# Reshaping a nanobody against a thioredoxin family protein

The starting design is a nanobody that lays its CDR3 loop along a strand of a thioredoxin family protein from Priestia flexa.

Target: MVFIMNSQYKAKAELYSDQASIKQLNQKLKESQDLYVYYYQVNCEHCKRVSPFLIPLAKKQGKEFTILNLEKYPDGWNQMFIMETPTLIYYRNGQEFGRIEGEHTEEEYKNFFKKY

Starting nanobody: QVKLEESGGGSVQAGGSLRLSCAASGHLSSIYSMGWFRQVPGKEREGVARIKTRDGKTWYADSVRDRFTISQDNAKNTVYLQMNSLKLEDTAIYYCTLPQPVPGLPFIYETVWGQGTQVTVSS

Predicted complex (target, then binder):
Amino acid sequence: MVFIMNSQYKAKAELYSDQASIKQLNQKLKESQDLYVYYYQVNCEHCKRVSPFLIPLAKKQGKEFTILNLEKYPDGWNQMFIMETPTLIYYRNGQEFGRIEGEHTEEEYKNFFKKY
Amino acid sequence: QVKLEESGGGSVQAGGSLRLSCAASGHLSSIYSMGWFRQVPGKEREGVARIKTRDGKTWYADSVRDRFTISQDNAKNTVYLQMNSLKLEDTAIYYCTLPQPVPGLPFIYETVWGQGTQVTVSS
Repeated sequence: MVFIMNSQYKAKAELYSDQASIKQLNQKLKESQDLYVYYYQVNCEHCKRVSPFLIPLAKKQGKEFTILNLEKYPDGWNQMFIMETPTLIYYRNGQEFGRIEGEHTEEEYKNFFKKY
Repeated sequence: QVKLEESGGGSVQAGGSLRLSCAASGHLSSIYSMGWFRQVPGKEREGVARIKTRDGKTWYADSVRDRFTISQDNAKNTVYLQMNSLKLEDTAIYYCTLPQPVPGLPFIYETVWGQGTQVTVSS
């Protein structure tokens, strides 16, 4: 039981290991040629359904990837025009090129990554 | 191709007003929202105001709330940004933006940006 609970905590921490502050995100936008950013909330049922498959999928793309918690960093809602969560945005050289807003199927997110 | 054309930028003293316009043209899908970002050189673009075209709901950055007003003319596919009580910190390049649906890819949007218009606020 203890080992199982430890493994669950470790796996969850690894899932969200790419989290950033708003300051770190702004720095990554300046530094990265290509960047995916996943905007989410912990208390968001749509996010809970999407995160377990979206985050690993994003990490496989071979581009920089970052996660912003909008409960912890609420300035992100305004700064990035986030209207709902979950939201995934692709930036090139700090400029937004495309986004997918709301909960979608894994296939739809794969199409996003194929486009961007 | 969708094109965005901004106008109305310029120089103004602090406390003054400017009105920006952004007209969308070209092969327009259903426009679901339009908005304004601004960028100070060397910094990232930041959101200023956004309007949902269907219901007219608006959204503002906290730094401009109560000073800036976004509005639309749906017949002209145009949005406006009325900027009152301008401050030195409002100096930036202002960009109009809209999400366009990507053909054949449901729910995926390409973000279209205008060329930008300079707003300079002096003391």

Numbering is sequential along each chain, without an antibody scheme. Binder Tyr109 and Thr111 form backbone hydrogen bonds with target Arg99 and Phe97. Binder Leu105, Phe107 and Ile108 lean on a helix, while Phe37, Arg50 and Trp59 surround the target's Phe81. All structures and outcomes here are computed predictions, and no binding has been measured.

## Mutant 1

Q: What do glutamate 110 to leucine and threonine 111 to glycine do in CDR3?

A: The mutant ranks far worse and cannot be placed reliably. Glycine lacks the side chain that hydrogen-bonds to target Glu96 and may loosen the strand pairing, though Leu110 could also contribute.

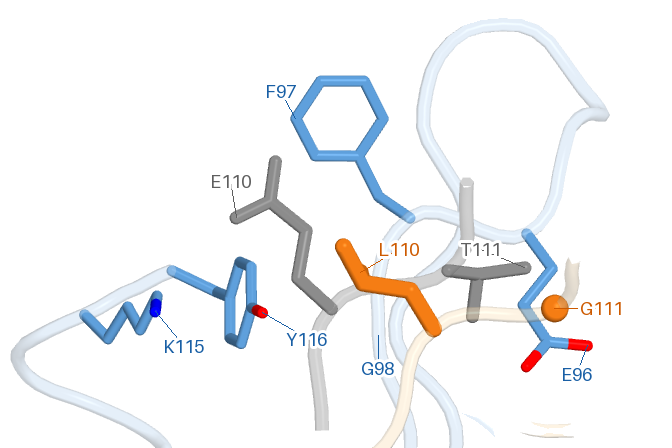
Glutamate 110 to leucine and threonine 111 to glycine, old side chains gray and new orange, with target residues including Glu96 and Phe97 blue. Here and below, any dashes link polar atoms that lie close in one sampled model; the text counts only contacts that most of the models share.

## Mutant 2

Q: What about tyrosine 32 to asparagine in CDR1 and phenylalanine 107 to tyrosine in CDR3?

A: This ranks better and becomes the running best. Position 32 gives up its hydrogen bond to target Glu101. Tyr107 keeps the packing on target His104 and Glu108, reaches Ile100 and hydrogen-bonds to Asn111, which may outweigh that loss.

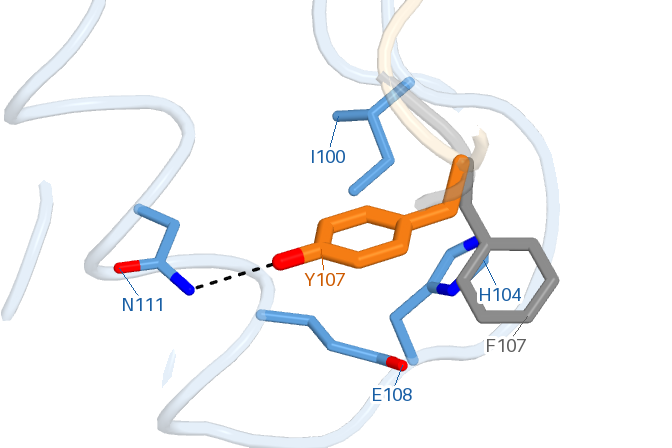
Phenylalanine 107 to tyrosine beside target Ile100, His104, Glu108 and Asn111.

## Mutant 3

Q: How does CDR3 take leucine 105 to proline and threonine 111 to leucine?

A: Binding is far less likely, by the model, and no dependable pose emerges. Proline may distort the loop near target Asn111, and leucine cannot replace threonine's hydrogen bond to target Glu96.

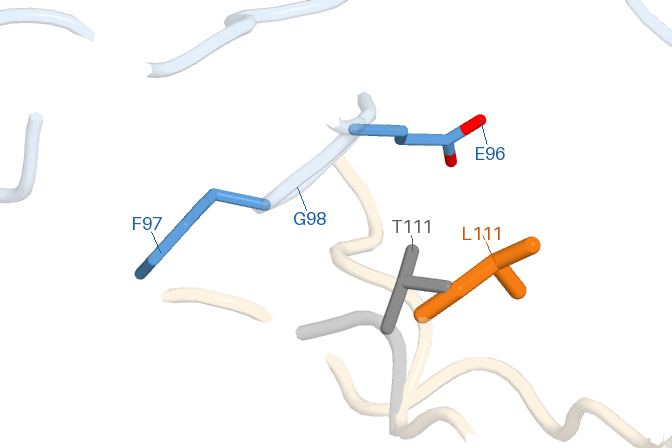
Threonine 111 to leucine, overlaid on the earlier pose, near target Glu96 and Phe97.

## Mutant 4

Q: What follows from leucine 105 to isoleucine and tyrosine 107 to isoleucine?

A: Predicted affinity is far lower, with the placement uncertain. Both original residues contact target Asn111, and two beta-branched replacements may fit that helix poorly.

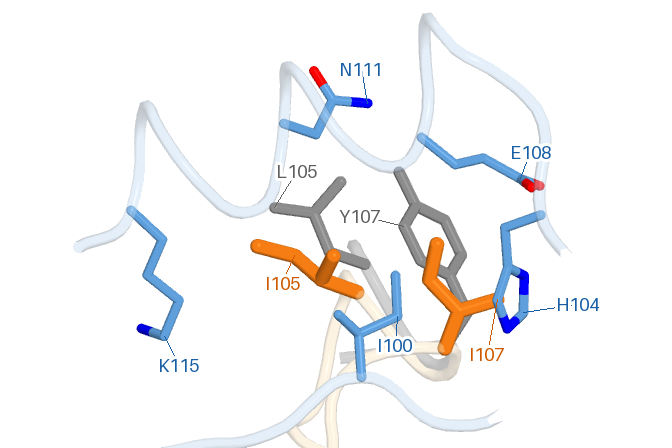
Isoleucine substitutions at 105 and 107 near target His104, Glu108 and Asn111.

## Mutant 5

Q: What happens with serine 30 to arginine, lysine 52 to arginine and proline 99 to leucine, one in each CDR?

A: The trio ranks far better and is carried forward. Neither arginine makes a lasting contact, but Leu99, unlike proline, rests against target Arg99. Binder Glu44 also gains a salt bridge to target Lys30. Leucine's packing or freer backbone may help, though its effect is not isolated.

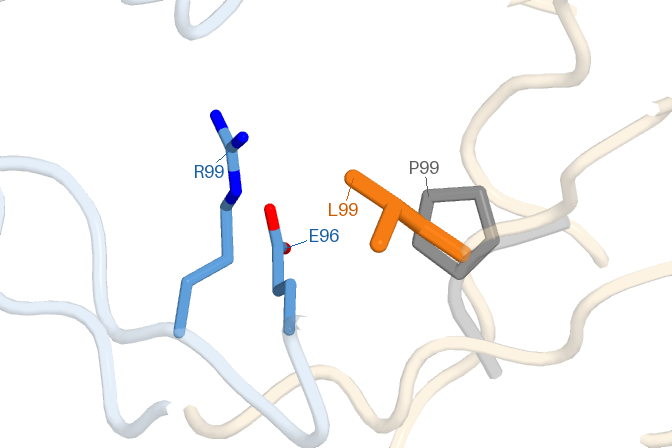
Proline 99 to leucine near target Glu96 and Arg99.

## Mutant 6

Q: How do tryptophan 59 to leucine in CDR2 and tyrosine 107 to isoleucine fare?

A: The ranking is about level, so the running best stays. Leu59 covers target Phe81 and Ile82 as well as Met83. Ile107 keeps tyrosine's packing partners without bonding to target Asn111, suggesting that bond is dispensable.

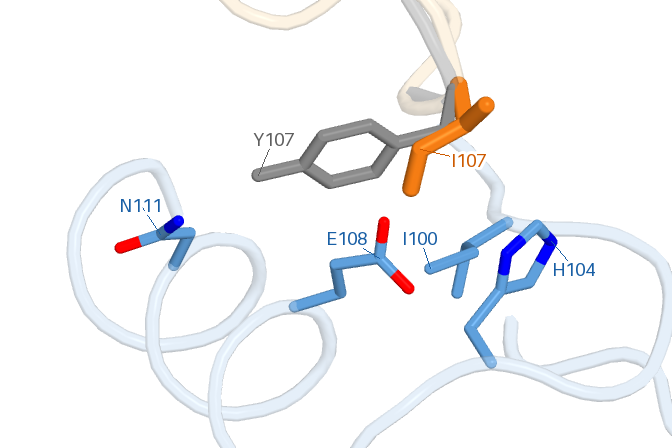
Tyrosine 107 to isoleucine beside target Ile100, His104 and Glu108.

## Mutant 7

Q: What do leucine 105 to phenylalanine and tyrosine 109 to proline do in CDR3?

A: They leave predicted affinity far lower. Phe105 loses touch with target Asn111. Pro109 still lies against target Arg99, but their backbone hydrogen bond disappears, consistent with proline having no amide hydrogen to donate.

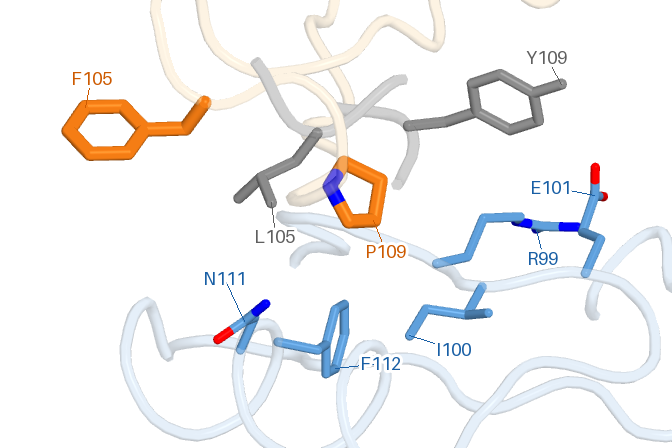
Leucine 105 to phenylalanine and tyrosine 109 to proline near target Arg99 and Asn111.

## Mutant 8

Q: And tyrosine 107 to leucine with isoleucine 108 to threonine?

A: This pair ranks far worse. Leu107 gains a backbone bond to target Glu101 but leaves Ile100, Glu108 and Asn111. Thr108 brings a polar group to hydrophobic target Phe112, plausibly a poor match.

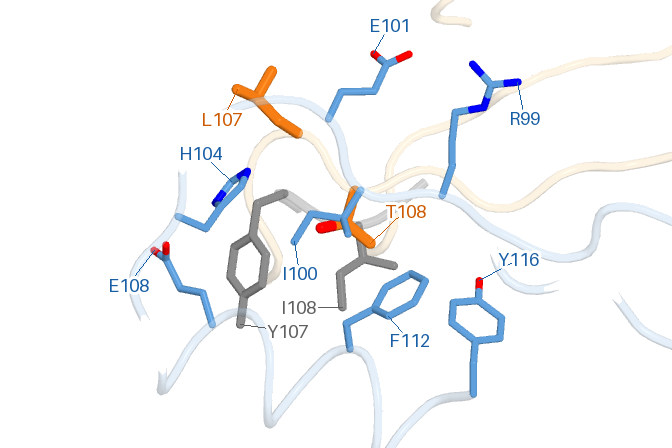
Tyrosine 107 to leucine and isoleucine 108 to threonine near target His104 and Phe112.

## Mutant 9

Q: What comes of leucine 99 to glutamine and threonine 111 to arginine?

A: Predicted affinity hardly moves, and neither is kept. Gln99 only grazes target Arg99. Arg111 preserves the backbone pairing and forms a salt bridge with target Glu96, perhaps offset by repulsion from target Arg99.

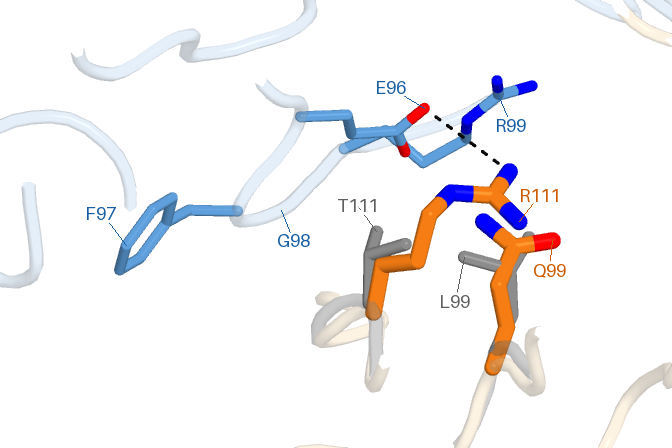
Leucine 99 to glutamine and threonine 111 to arginine near target Glu96 and Arg99.

## Mutant 10

Q: What about threonine 53 to serine in CDR2 and valine 102 to alanine in CDR3?

A: The mutant ranks about the same, leaving the running best unchanged. Position 53 has no stable contact either way, and the smaller Ala102 still reaches target Lys115.

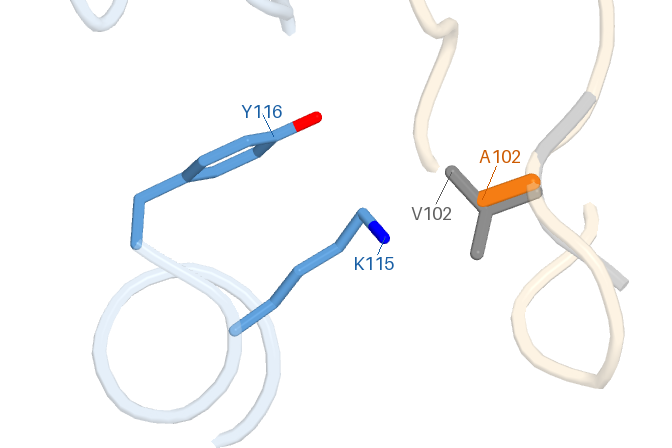
Valine 102 to alanine beside target Lys115 and Tyr116.

## Mutant 11

Q: How do tyrosine 109 to glutamate and threonine 111 to isoleucine fare?

A: The model makes binding less likely. Both backbone bonds survive, but Glu109 puts a negative charge near target Glu101, and Ile111 loses the hydrogen bond to target Glu96. Either could explain the decline.

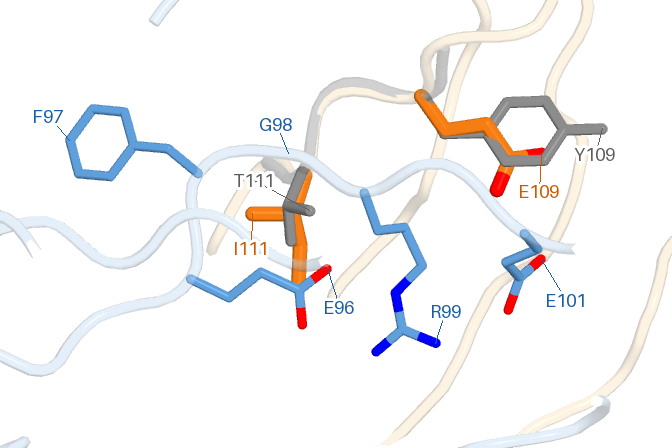
Tyrosine 109 to glutamate and threonine 111 to isoleucine near target Glu96 and Glu101.

## Mutant 12

Q: What follows from serine 33 to leucine in CDR1 and tyrosine 107 to leucine?

A: The design ranks worse. Leu33 meets target Met83 more fully than serine does, but Leu107 drops the contacts with target Ile100 and Asn111 and may fill that surface less well.

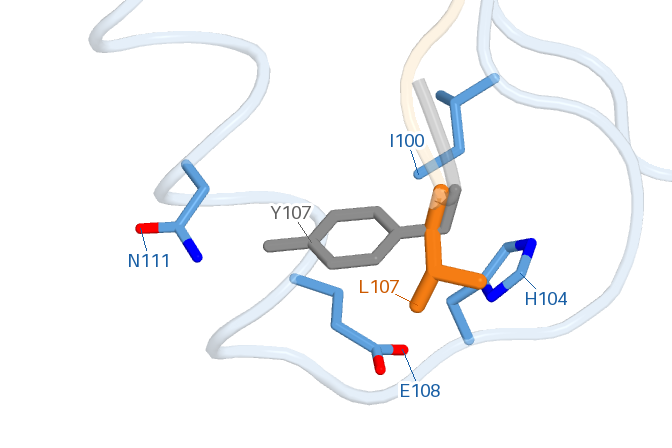
Tyrosine 107 to leucine near target Ile100, His104, Glu108 and Asn111.

## Mutant 13

Q: What do proline 101 to glutamate and proline 103 to arginine do in CDR3?

A: Predicted affinity is higher, making this the running best. Neither position holds a target contact before or after, so direct contacts do not explain it. The loop may settle differently: binder Phe37, Glu44 and Ile108 gain packing on target Met80, Gln79 and Asn111 respectively, while Tyr107 releases target Ile100 and Asn111.

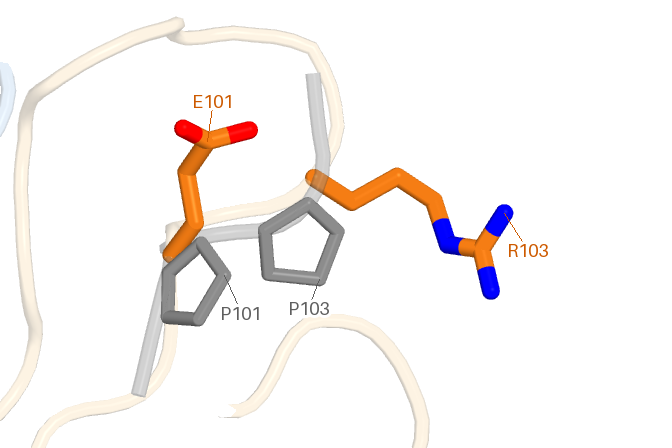
Proline 101 to glutamate and proline 103 to arginine, with no target residue near enough to draw.

## Mutant 14

Q: What happens with leucine 99 to arginine and tyrosine 107 to leucine?

A: The ranking is far worse. The new arginine sits near the like-charged target Arg99 and pairs with target Glu101, apparently at the expense of binder Arg50's salt bridge. Leu107 also loses target Glu108.

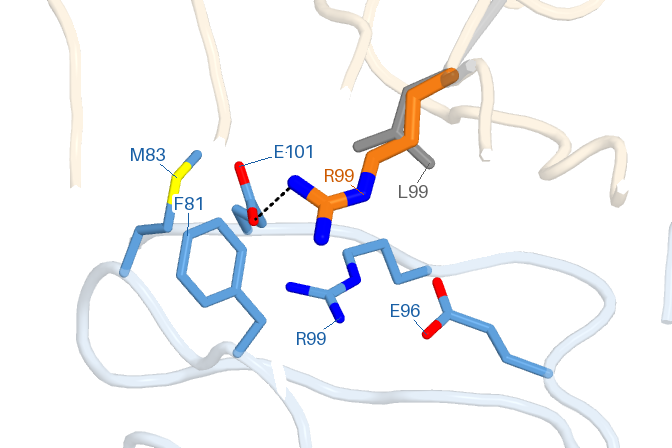
Leucine 99 to arginine near target Arg99 and Glu101.

## Mutant 15

Q: And isoleucine 108 to glutamine with tyrosine 109 to lysine?

A: By the model, this mutant is far less likely to bind. Gln108 keeps target Phe112 but loses Asn111, and Lys109 loses the backbone bond to target Tyr116. Binder Arg50's salt bridge also goes. Flexible polar side chains may suit this stretch poorly.

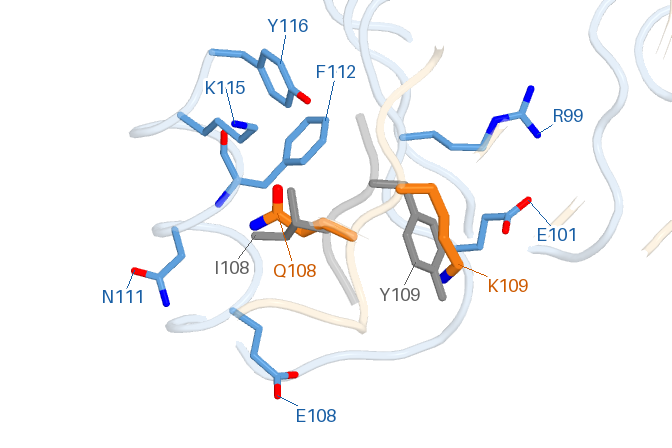
Isoleucine 108 to glutamine and tyrosine 109 to lysine near target Arg99, Phe112 and Tyr116.

## Mutant 16

Q: What about isoleucine 108 to methionine and tyrosine 109 to phenylalanine?

A: Predicted affinity is lower. Met108 extends to target Lys115 and Tyr116, but Phe109 loses the backbone bond to that tyrosine, and binder Leu99 leaves target Arg99. Broader packing apparently does not compensate.

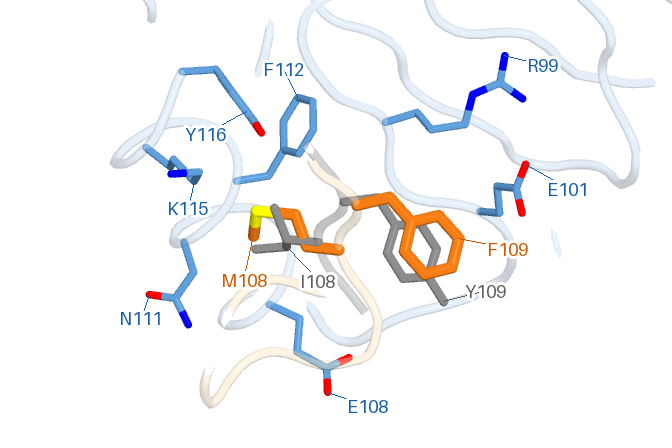
Isoleucine 108 to methionine and tyrosine 109 to phenylalanine near target Arg99, Lys115 and Tyr116.

## Mutant 17

Q: How do arginine 50 to aspartate in CDR2 and leucine 105 to valine fare?

A: They rank far worse. Asp50 still touches target Phe81 and Met83, but reversing the charge removes the salt bridge to target Glu101. The shorter Val105 only brushes target Asn111 and misses Lys115. Both losses may matter.

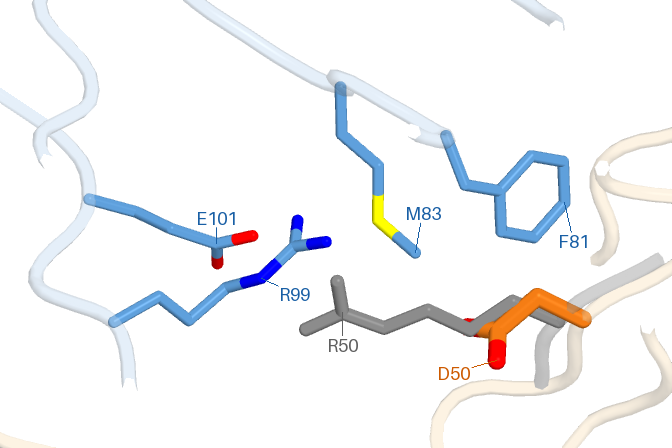
Arginine 50 to aspartate near target Phe81, Met83, Arg99 and Glu101.

## What the predictions favor

The overall best is mutant 13, which also carries the substitutions of mutants 2 and 5. It ranks far better than the start, with a confidently predicted interface.

Final nanobody: QVKLEESGGGSVQAGGSLRLSCAASGHLSRINSMGWFRQVPGKEREGVARIRTRDGKTWYADSVRDRFTISQDNAKNTVYLQMNSLKLEDTAIYYCTLLQEVRGLPYIYETVWGQGTQVTVSS

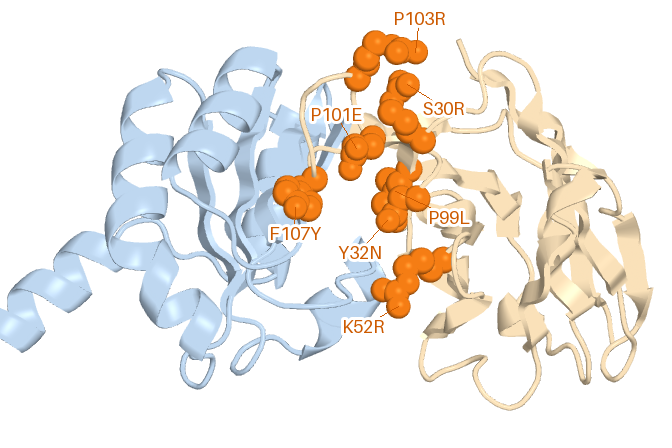
The final complex, target pale blue and binder pale orange, with side chains that differ from the start as orange spheres.

The predictions favor a CDR3 that pairs with the target strand at Phe97 and Arg99, using tyrosine at binder position 109 and, at 111, a side chain able to bond with target Glu96. Against the helix they favor hydrophobic Leu105 and Ile108 alongside Tyr107, where isoleucine is tolerated in one combination. Binder Phe37 and Trp59 cover target Phe81, positive Arg50 pairs with target Glu101, and Leu99 lies against target Arg99. Replacing the binder's prolines at 99, 101 and 103 accompanies better rankings.

Because substitutions come in groups, individual preferences remain inferences. The predictions argue against replacing binder Leu105 or Tyr109, and against leucine at 107, polar residues at 108, arginine at 99 and a negative charge at 50.